# Substitutions in an antibody Fv directed at 4a-hydroxytetrahydrobiopterin dehydratase

The target is 4a-hydroxytetrahydrobiopterin dehydratase from Flavobacteriales, a member of an enzyme family involved in recycling pterin cofactors. The site is largely helical, with contributions from a loop and a strand.

Target sequence: MSTSKGWSEEQGRLRKELNFKNFEMAVDYINKVAQLAEQHNHHPKIINTYNQVNLELWTHDENAITELDWKLAKAIDELDVNFE

Starting Fv: VH: EVQLQQSGAELVKPGASVKLSCKASGYTFTDHYMHWVKQRPGRGLEWIGRIRPSDGKTKYNLKFKSKATLTVDKPSSTAYMQLSSLTSEDSAVYYCARAYRYFVFSPEYWGQGTTLTVSS VL: QAVVTQESALTTSPGETVTLTCRSSTGAIGPNIIANWVQEKPRHLFTGLIGGDDMRFPGVPARFSGSLIGNKAALTITGAQTEDEAIYFCALAGKGLIVFGGGTKLTVL

Predicted starting complex, target first:
Amino acid sequence: MSTSKGWSEEQGRLRKELNFKNFEMAVDYINKVAQLAEQHNHHPKIINTYNQVNLELWTHDENAITELDWKLAKAIDELDVNFE
Amino acid sequence: EVQLQQSGAELVKPGASVKLSCKASGYTFTDHYMHWVKQRPGRGLEWIGRIRPSDGKTKYNLKFKSKATLTVDKPSSTAYMQLSSLTSEDSAVYYCARAYRYFVFSPEYWGQGTTLTVSS
Amino acid sequence: QAVVTQESALTTSPGETVTLTCRSSTGAIGPNIIANWVQEKPRHLFTGLIGGDDMRFPGVPARFSGSLIGNKAALTITGAQTEDEAIYFCALAGKGLIVFGGGTKLTVL
């Protein structure tokens, strides 16, 4: 289960914070995000502390948010819907 | 209303240079990438490059890297493209196109085009 | 460089649904490629329709939709109108470059 905190645009980064019931669920989510990142060849910064996961997306070559970041963010949000 | 007003038709001789302009209005000029596109009959559309007006950062199609130079003048909200060492292959209609929001790859509004004719 | 291929021409009728496709010579359009769609009407009137694969720009009629279907990008016009008769270009963007397709001439009879 996760919180409904959406993406924010901060300092040229897309940021999302999620809180899960426990560490195992947080790690399961991280693994699914990693699979999407490999498919997109576009990788977020992932920070995990126990049940909390923070994601940061940006395009390194532009040092900014681009359509590729939003495309990955949209795919990640579809994971949130699937968790119910 | 977003408007991109391009400079008028040009007739130039081979070997010369020309500087085409694209004056933007109706939005904050520095918030959107500006693209340049070439259209020749039977050759479709070719992307020339883009410029980020806030800092002048450019990206070029390698085909045009030694042909085109993109610049901006922020006070006048005007984008420029200089084409050098002109040949008949440069005869075309050239468009500026503004990207949607801060997007890099999504040209939304297009100028009316500038016809360039390179003739001996 | 990649070549972007579109149907050269398609014909439809008012009220019909028509789908234009766009593919890269390098194979499937992966999630790291962004598709865009642009409409050209007579006298060089260019208008962006779709950016970011499926995002309709403000003011573009709702009958236009973009999608990625398998190895292709698609522009679907649901309930075509006579004013939709135009040339439609797709553009595939990745690694900081944009490549336009040859354009599809859509006739609405």

Binder residues carry the prefix H: for the heavy chain or L: for the light chain, and target residues have none. Numbering is sequential along each chain rather than following an antibody scheme. All structures and changes in binding are computed, and none has been confirmed by measurement.

In the starting model, CDR-H3 lies against E9, I65, T66, E67, L68 and W70. CDR-H1 and CDR-H2 face the acidic patch at D61 and E62, while the light chain reaches H40, E67, L68, K71 and K74. Each round modifies the parent, the best design so far.

## Round 1: L:I34->H

Histidine replaces L:I34, a CDR-L1 residue that rests against E67 and L68. The substitution is predicted to weaken binding greatly, and the parent is kept. The variant cannot be placed reliably on the target, so its contacts are unknown. A polar ring may fit poorly where an aliphatic side chain meets the helix.

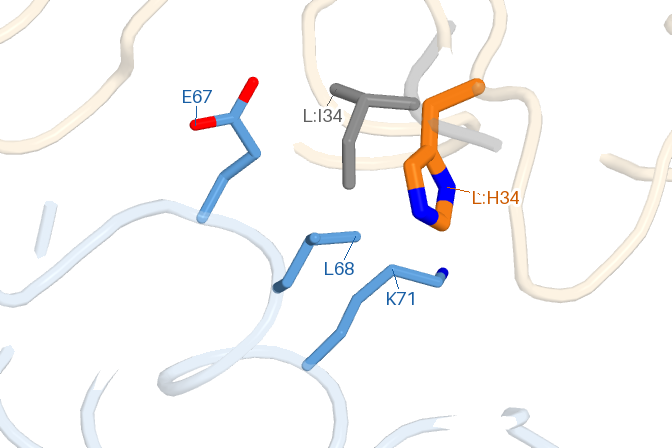
L:I34->H, with the old side chain in gray, the new one in orange, and target residues E67, L68 and K71 in blue. In every panel, a dashed line is a polar contact in that particular model; the description keeps to bonds found in a majority of the models.

## Round 2: L:D53->Y

L:D53 in CDR-L2, which forms a salt bridge with K71, becomes tyrosine. In its presence, predicted binding appears essentially unaffected, and the parent stands. The ring lies against W70 and K71, while the neighbouring L:D54 loses its salt bridge with K74. The added packing plausibly offsets the lost charge pairing.

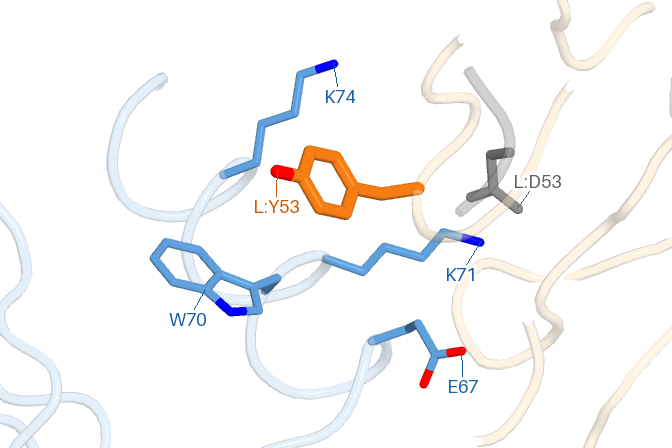
L:D53->Y beside target residues E67, W70, K71 and K74.

## Round 3: H:R50->N/H:R52->H/H:S106->G

In CDR-H2, H:R50 forms a salt bridge with E62 and H:R52 hydrogen-bonds to its backbone. H:S106 in CDR-H3 hydrogen-bonds to E67 through both backbone and side chain. Replacing them together strongly destabilizes the modelled complex, and the variant is dropped. No dependable binding geometry emerges. Loss of positive charge near E62 and a more flexible CDR-H3 are both possible causes, but their effects cannot be separated.

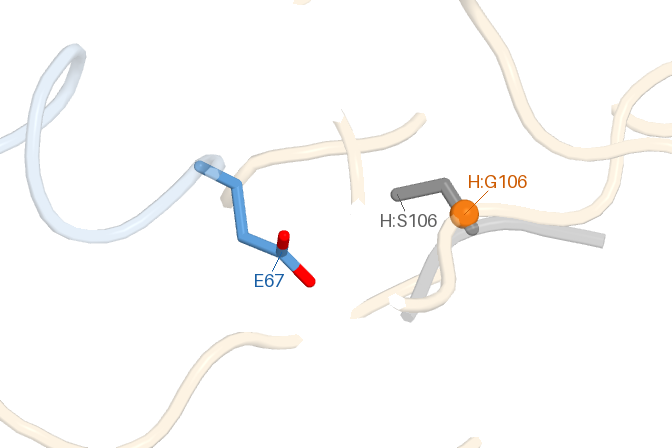
H:S106->G with target residue E67.

## Round 4: H:R52->M/H:F105->L/H:S106->Y

This round again alters H:R52 and H:S106, the hydrogen-bond partners of E62 and E67. It also replaces H:F105, which lies against E67 and L68 and bonds to E67 through its backbone. Predicted affinity falls far below that of the parent, which is retained. The complex is too uncertain to inspect. Methionine lacks arginine's hydrogen-bond donors, leucine offers less surface than phenylalanine, and tyrosine might crowd E67, so any of them could contribute.

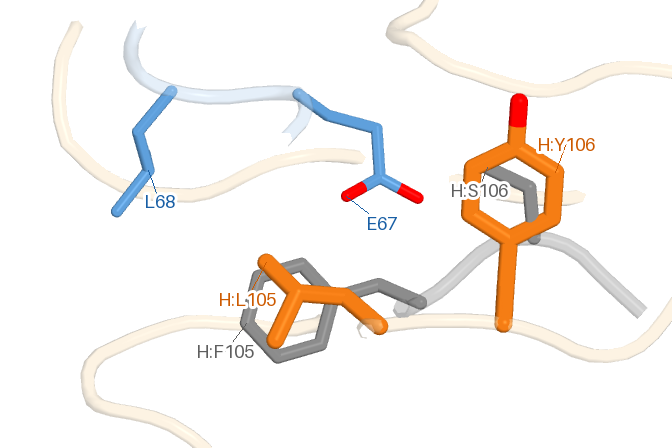
H:F105->L/H:S106->Y with target residues E67 and L68.

## Round 5: H:R52->I/L:I34->K/L:D53->G

The replaced residues span the site: H:R52 bonds to the E62 backbone, L:I34 contacts E67 and L68, and L:D53 pairs with K71. The combination is expected to weaken binding severely and is not carried forward. Its position on the target is unresolved. Lysine at L:34 may share the difficulty of histidine as a polar replacement, although the side chains that engaged E62 and K71 are removed as well.

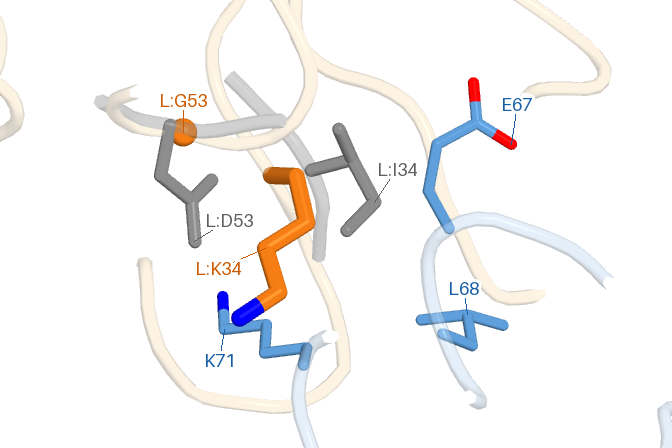
L:I34->K/L:D53->G laid onto the earlier design's pose, with target residues E67, L68 and K71.

## Round 6: L:G52->L

Leucine replaces L:G52, a CDR-L2 residue with no persistent target contact. With this substitution, computed binding appears enhanced, and the variant becomes the parent. The new side chain settles against E67 and K71. Although these residues end in charged groups, their methylene stems offer nonpolar surface, and leucine probably fills space beside them that glycine leaves empty.

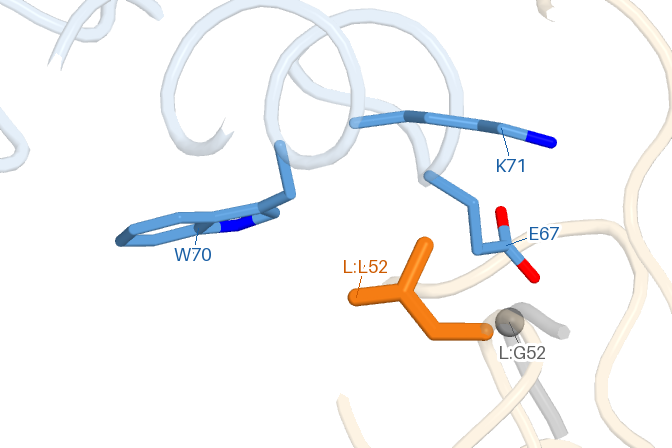
L:G52->L with target residues E67, W70 and K71.

## Round 7: H:Y102->H

H:Y102 in CDR-H3 hydrogen-bonds to E9 and W70 and rests against E9 and I65. Exchanging it for histidine destabilizes the predicted complex, so tyrosine stays. Histidine keeps only the contact with I65. The shorter side chain presumably cannot reach the hydrogen-bonding partners available to tyrosine.

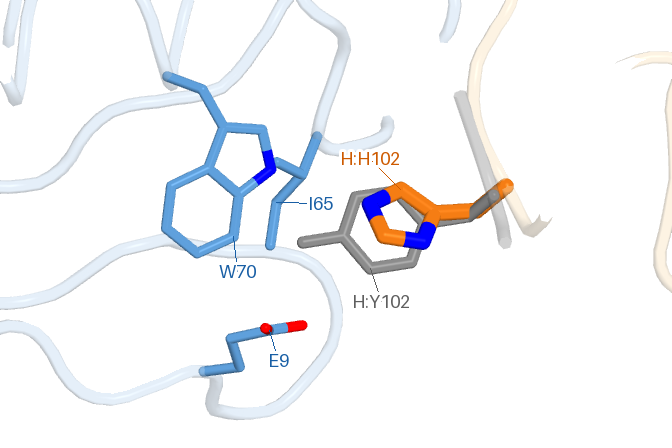
H:Y102->H among target residues E9, I65 and W70.

## Round 8: L:L52->E

Glutamate replaces the recently acquired L:L52, which contacts E67 and K71. Modelled affinity is greatly diminished relative to the parent, and leucine is retained. No trustworthy arrangement of the complex is obtained. Glutamate could in principle pair with K71, but repulsion from E67 and the cost of burying a charge may outweigh that benefit.

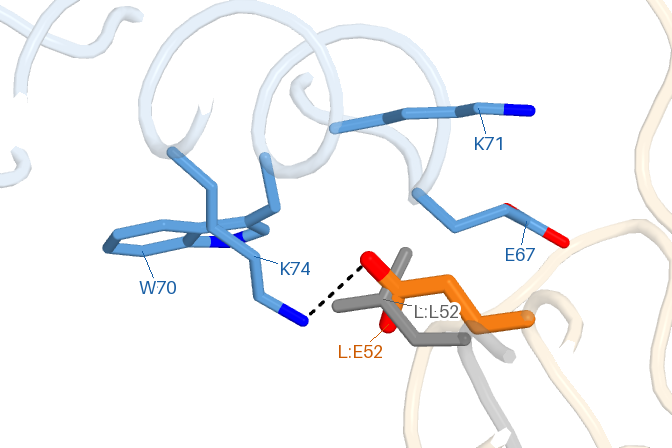
L:L52->E with target residues E67, W70, K71 and K74.

## Round 9: H:R101->N/H:F105->I/H:S106->T

These substitutions all fall in CDR-H3, where H:R101 forms a salt bridge with E9, H:F105 lies against E67 and L68, and both H:F105 and H:S106 hydrogen-bond to E67. Together they are predicted to weaken binding sharply, and the parent is unchanged. The model gives no reliable contacts. Asparagine cannot supply the charge that pairs with E9, and adjacent β-branched residues might distort the backbone around E67, but neither explanation is tested separately here.

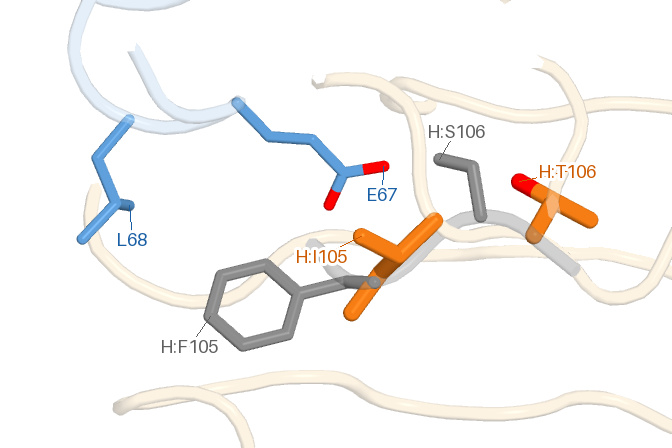
H:F105->I/H:S106->T with target residues E67 and L68.

## Round 10: L:G30->A/L:N32->S/L:D53->Y

In CDR-L1, L:G30 grazes K71 and L:N32 makes marginal contact with H40, N41 and L68. L:D53 supplies the salt bridge to K71. In the presence of these substitutions, predicted binding appears much diminished, and the set is discarded.

L:A30 still only grazes K71, L:S32 rests against H40, and L:Y53 lies along K71. In the heavy chain, H:Y102 gains packing with W70, while H:S106 loses its backbone hydrogen bond to E67. That loss may matter, but no single substitution can be blamed. Tyrosine at L:53 is tolerated in round 2, although its neighbour there is glycine rather than leucine.

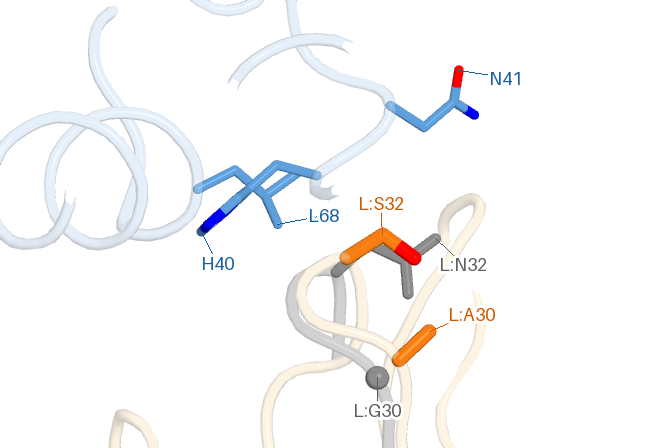
L:G30->A/L:N32->S with target residues H40, N41 and L68.

## Round 11: H:Y33->N/L:N32->S/L:L97->H

H:Y33 in CDR-H1 hydrogen-bonds to E62, L:N32 skims H40, N41 and L68, and L:L97 in CDR-L3 has no lasting target contact. The computed outcome of replacing them is a more stable complex, and this variant becomes the parent.

Neither H:N33 nor L:H97 engages the target consistently, and L:S32 only brushes H40 and L68. Elsewhere, H:K59 gains a salt bridge with D61, and L:P31 loses its backbone hydrogen bond to K71. The direct contacts of the new residues do not explain the gain. An adjustment that brings H:K59 to D61 is a possible cause, and the credit belongs to the set as a whole.

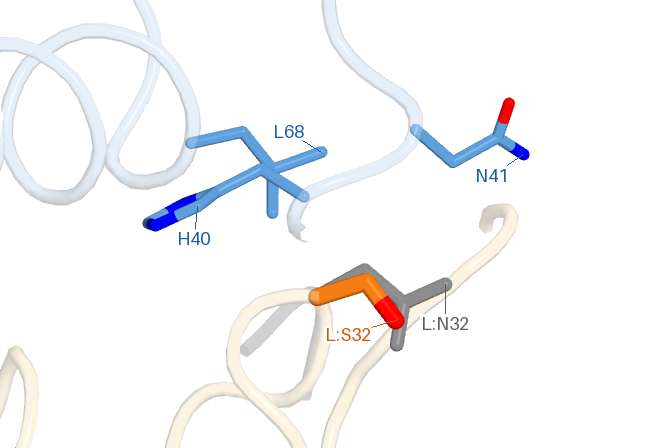
L:N32->S with target residues H40, N41 and L68.

## Round 12: L:L52->G/L:G94->S/L:I98->L

L:L52, which now contacts E67, W70 and K71, reverts to glycine, alongside changes at two CDR-L3 positions that make no regular target contact. Expected affinity drops far below the parent's, and the variant is set aside.

Glycine scarcely reaches E67, and the CDR-L3 residues remain unengaged. H:R101 loses its salt bridge with E9, and H:Y102 loses its hydrogen bond to E9 and its packing with I65. H:F105 gains contact with T66, and L:P31 recovers its bond to K71. Given round 6, removal of leucine probably contributes, although the other substitutions may also play a part.

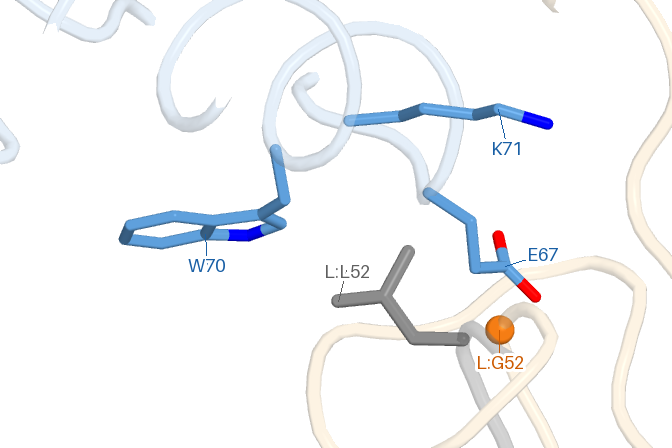
L:L52->G with target residues E67, W70 and K71.

## Round 13: H:R101->G

Glycine replaces H:R101, the salt-bridge partner of E9. This substitution alone is predicted to weaken binding greatly, so arginine is kept. Glycine makes no sustained target contact, and L:L52 loses its packing with W70. New packing of H:Y102 with W70 and a restored bond from L:P31 to K71 do not compensate. The charge pair with E9 therefore seems important, though glycine may also loosen the loop.

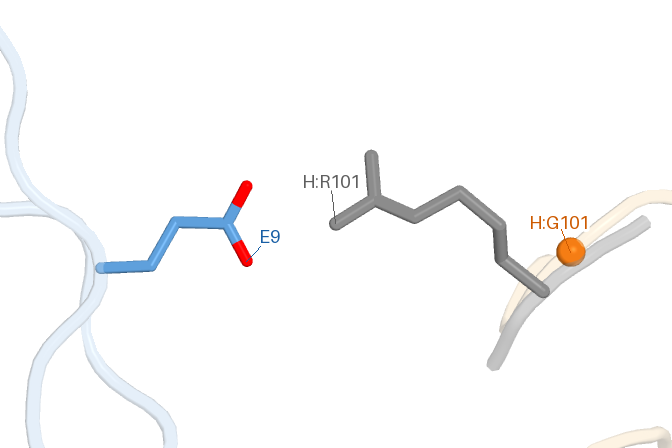
H:R101->G with target residue E9.

## Round 14: L:I34->V

L:I34, which contacts E67, L68 and K71 in this parent, is shortened to valine. With valine present, modelled binding appears about the same, and the parent remains. Only the contact with E67 persists. Taken with the histidine and lysine variants, this suggests that a compact aliphatic side chain matters more here than the full reach of isoleucine.

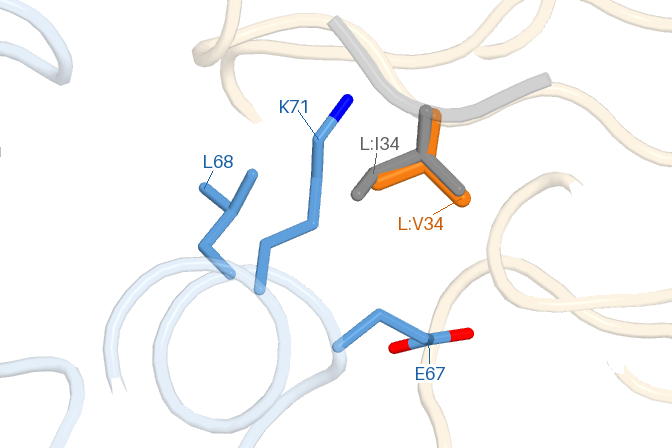
L:I34->V with target residues E67, L68 and K71.

## Round 15: H:K57->Y

H:K57 in CDR-H2 hydrogen-bonds to the backbone of D61. Substituting tyrosine leaves the predicted stability of the complex roughly unchanged, and the variant is not adopted. Tyrosine preserves the hydrogen bond and also rests against E62. Positive charge thus seems dispensable here, at least when the replacement offers these contacts.

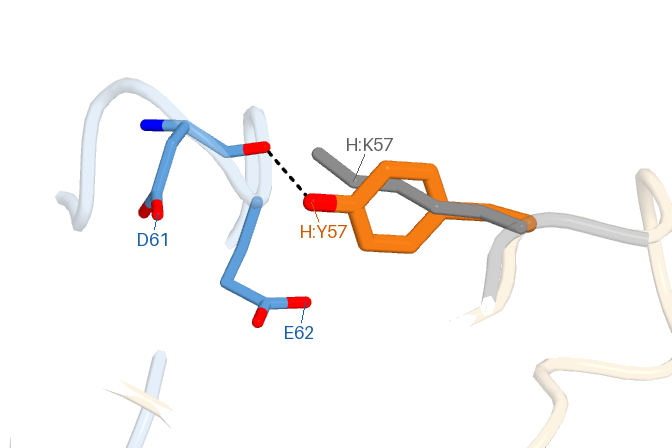
H:K57->Y with target residues D61 and E62.

## Round 16: H:R50->S/H:K59->N/L:D53->E

Each replaced residue forms a salt bridge: H:R50 with E62, H:K59 (also in CDR-H2) with D61, and L:D53 with K71. Computed affinity is much lower than that of the parent, which is retained.

H:S50 has no stable target contact and H:N59 only brushes E62, whereas L:E53 keeps the bridge to K71 and lies along it. H:K57 trades its bond to the D61 backbone for a salt bridge with E62. H:V104 gains contact with E62, the L:G30 backbone bonds to K71, and L:L52 parts from W70. Since the light-chain charge pair survives, the loss of basic residues facing D61 and E62 is the likelier cause, although it is not isolated.

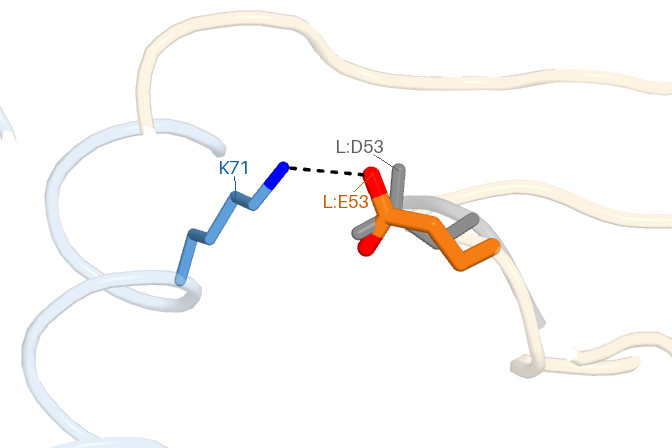
L:D53->E with target residue K71.

## The final design

The best design is that of round 11, which carries H:Y33->N/L:N32->S/L:G52->L/L:L97->H. It is predicted to bind far better than the starting Fv, and its interface is modelled with confidence.

Final Fv: VH: EVQLQQSGAELVKPGASVKLSCKASGYTFTDHNMHWVKQRPGRGLEWIGRIRPSDGKTKYNLKFKSKATLTVDKPSSTAYMQLSSLTSEDSAVYYCARAYRYFVFSPEYWGQGTTLTVSS VL: QAVVTQESALTTSPGETVTLTCRSSTGAIGPSIIANWVQEKPRHLFTGLIGLDDMRFPGVPARFSGSLIGNKAALTITGAQTEDEAIYFCALAGKGHIVFGGGTKLTVL

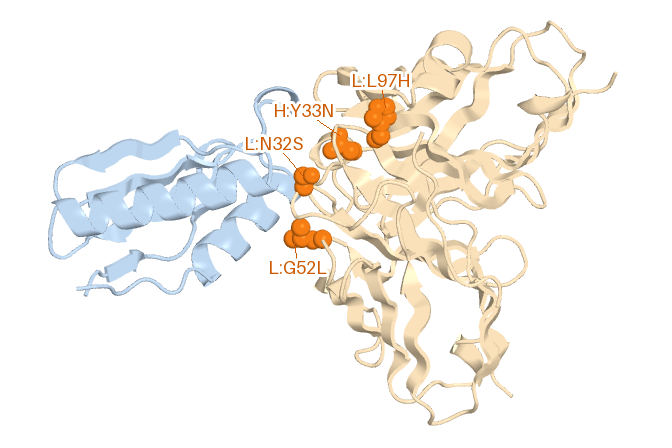
The whole final complex, with the target in pale blue, the binder in pale orange, and the side chains that differ from the start as orange spheres.

## What the target wants from a binder

The predictions favor an interface centred on E67, which accepts hydrogen bonds from the backbone of H:V104, H:F105 and H:S106 and is flanked by H:F103. In the same loop, they favor arginine at H:101 for pairing with E9 and tyrosine at H:102 for reaching E9 and W70, each supported by a single substitution. Changes at H:F105 and H:S106 fare poorly, but occur only in combinations.

Against the helix bearing E67 and K71, the models prefer aliphatic side chains: leucine at L:52, and isoleucine or valine at L:34. Around this core, the best design matches charges, with H:R50, H:R52 and H:K59 facing D61 and E62, and L:D53 and L:D54 facing K71 and K74. There is some latitude here, since tyrosine alone is tolerated at H:57 and, in the starting background, at L:53.

The predictions argue against charged or bulky polar residues in the aliphatic positions, against shortening H:R101 or H:Y102, and against removing several basic residues from CDR-H2 at once. Although this site is rich in charge, they favor nonpolar packing along the stems of E67 and K71, with hydrogen bonds and opposite charges directed at the tips.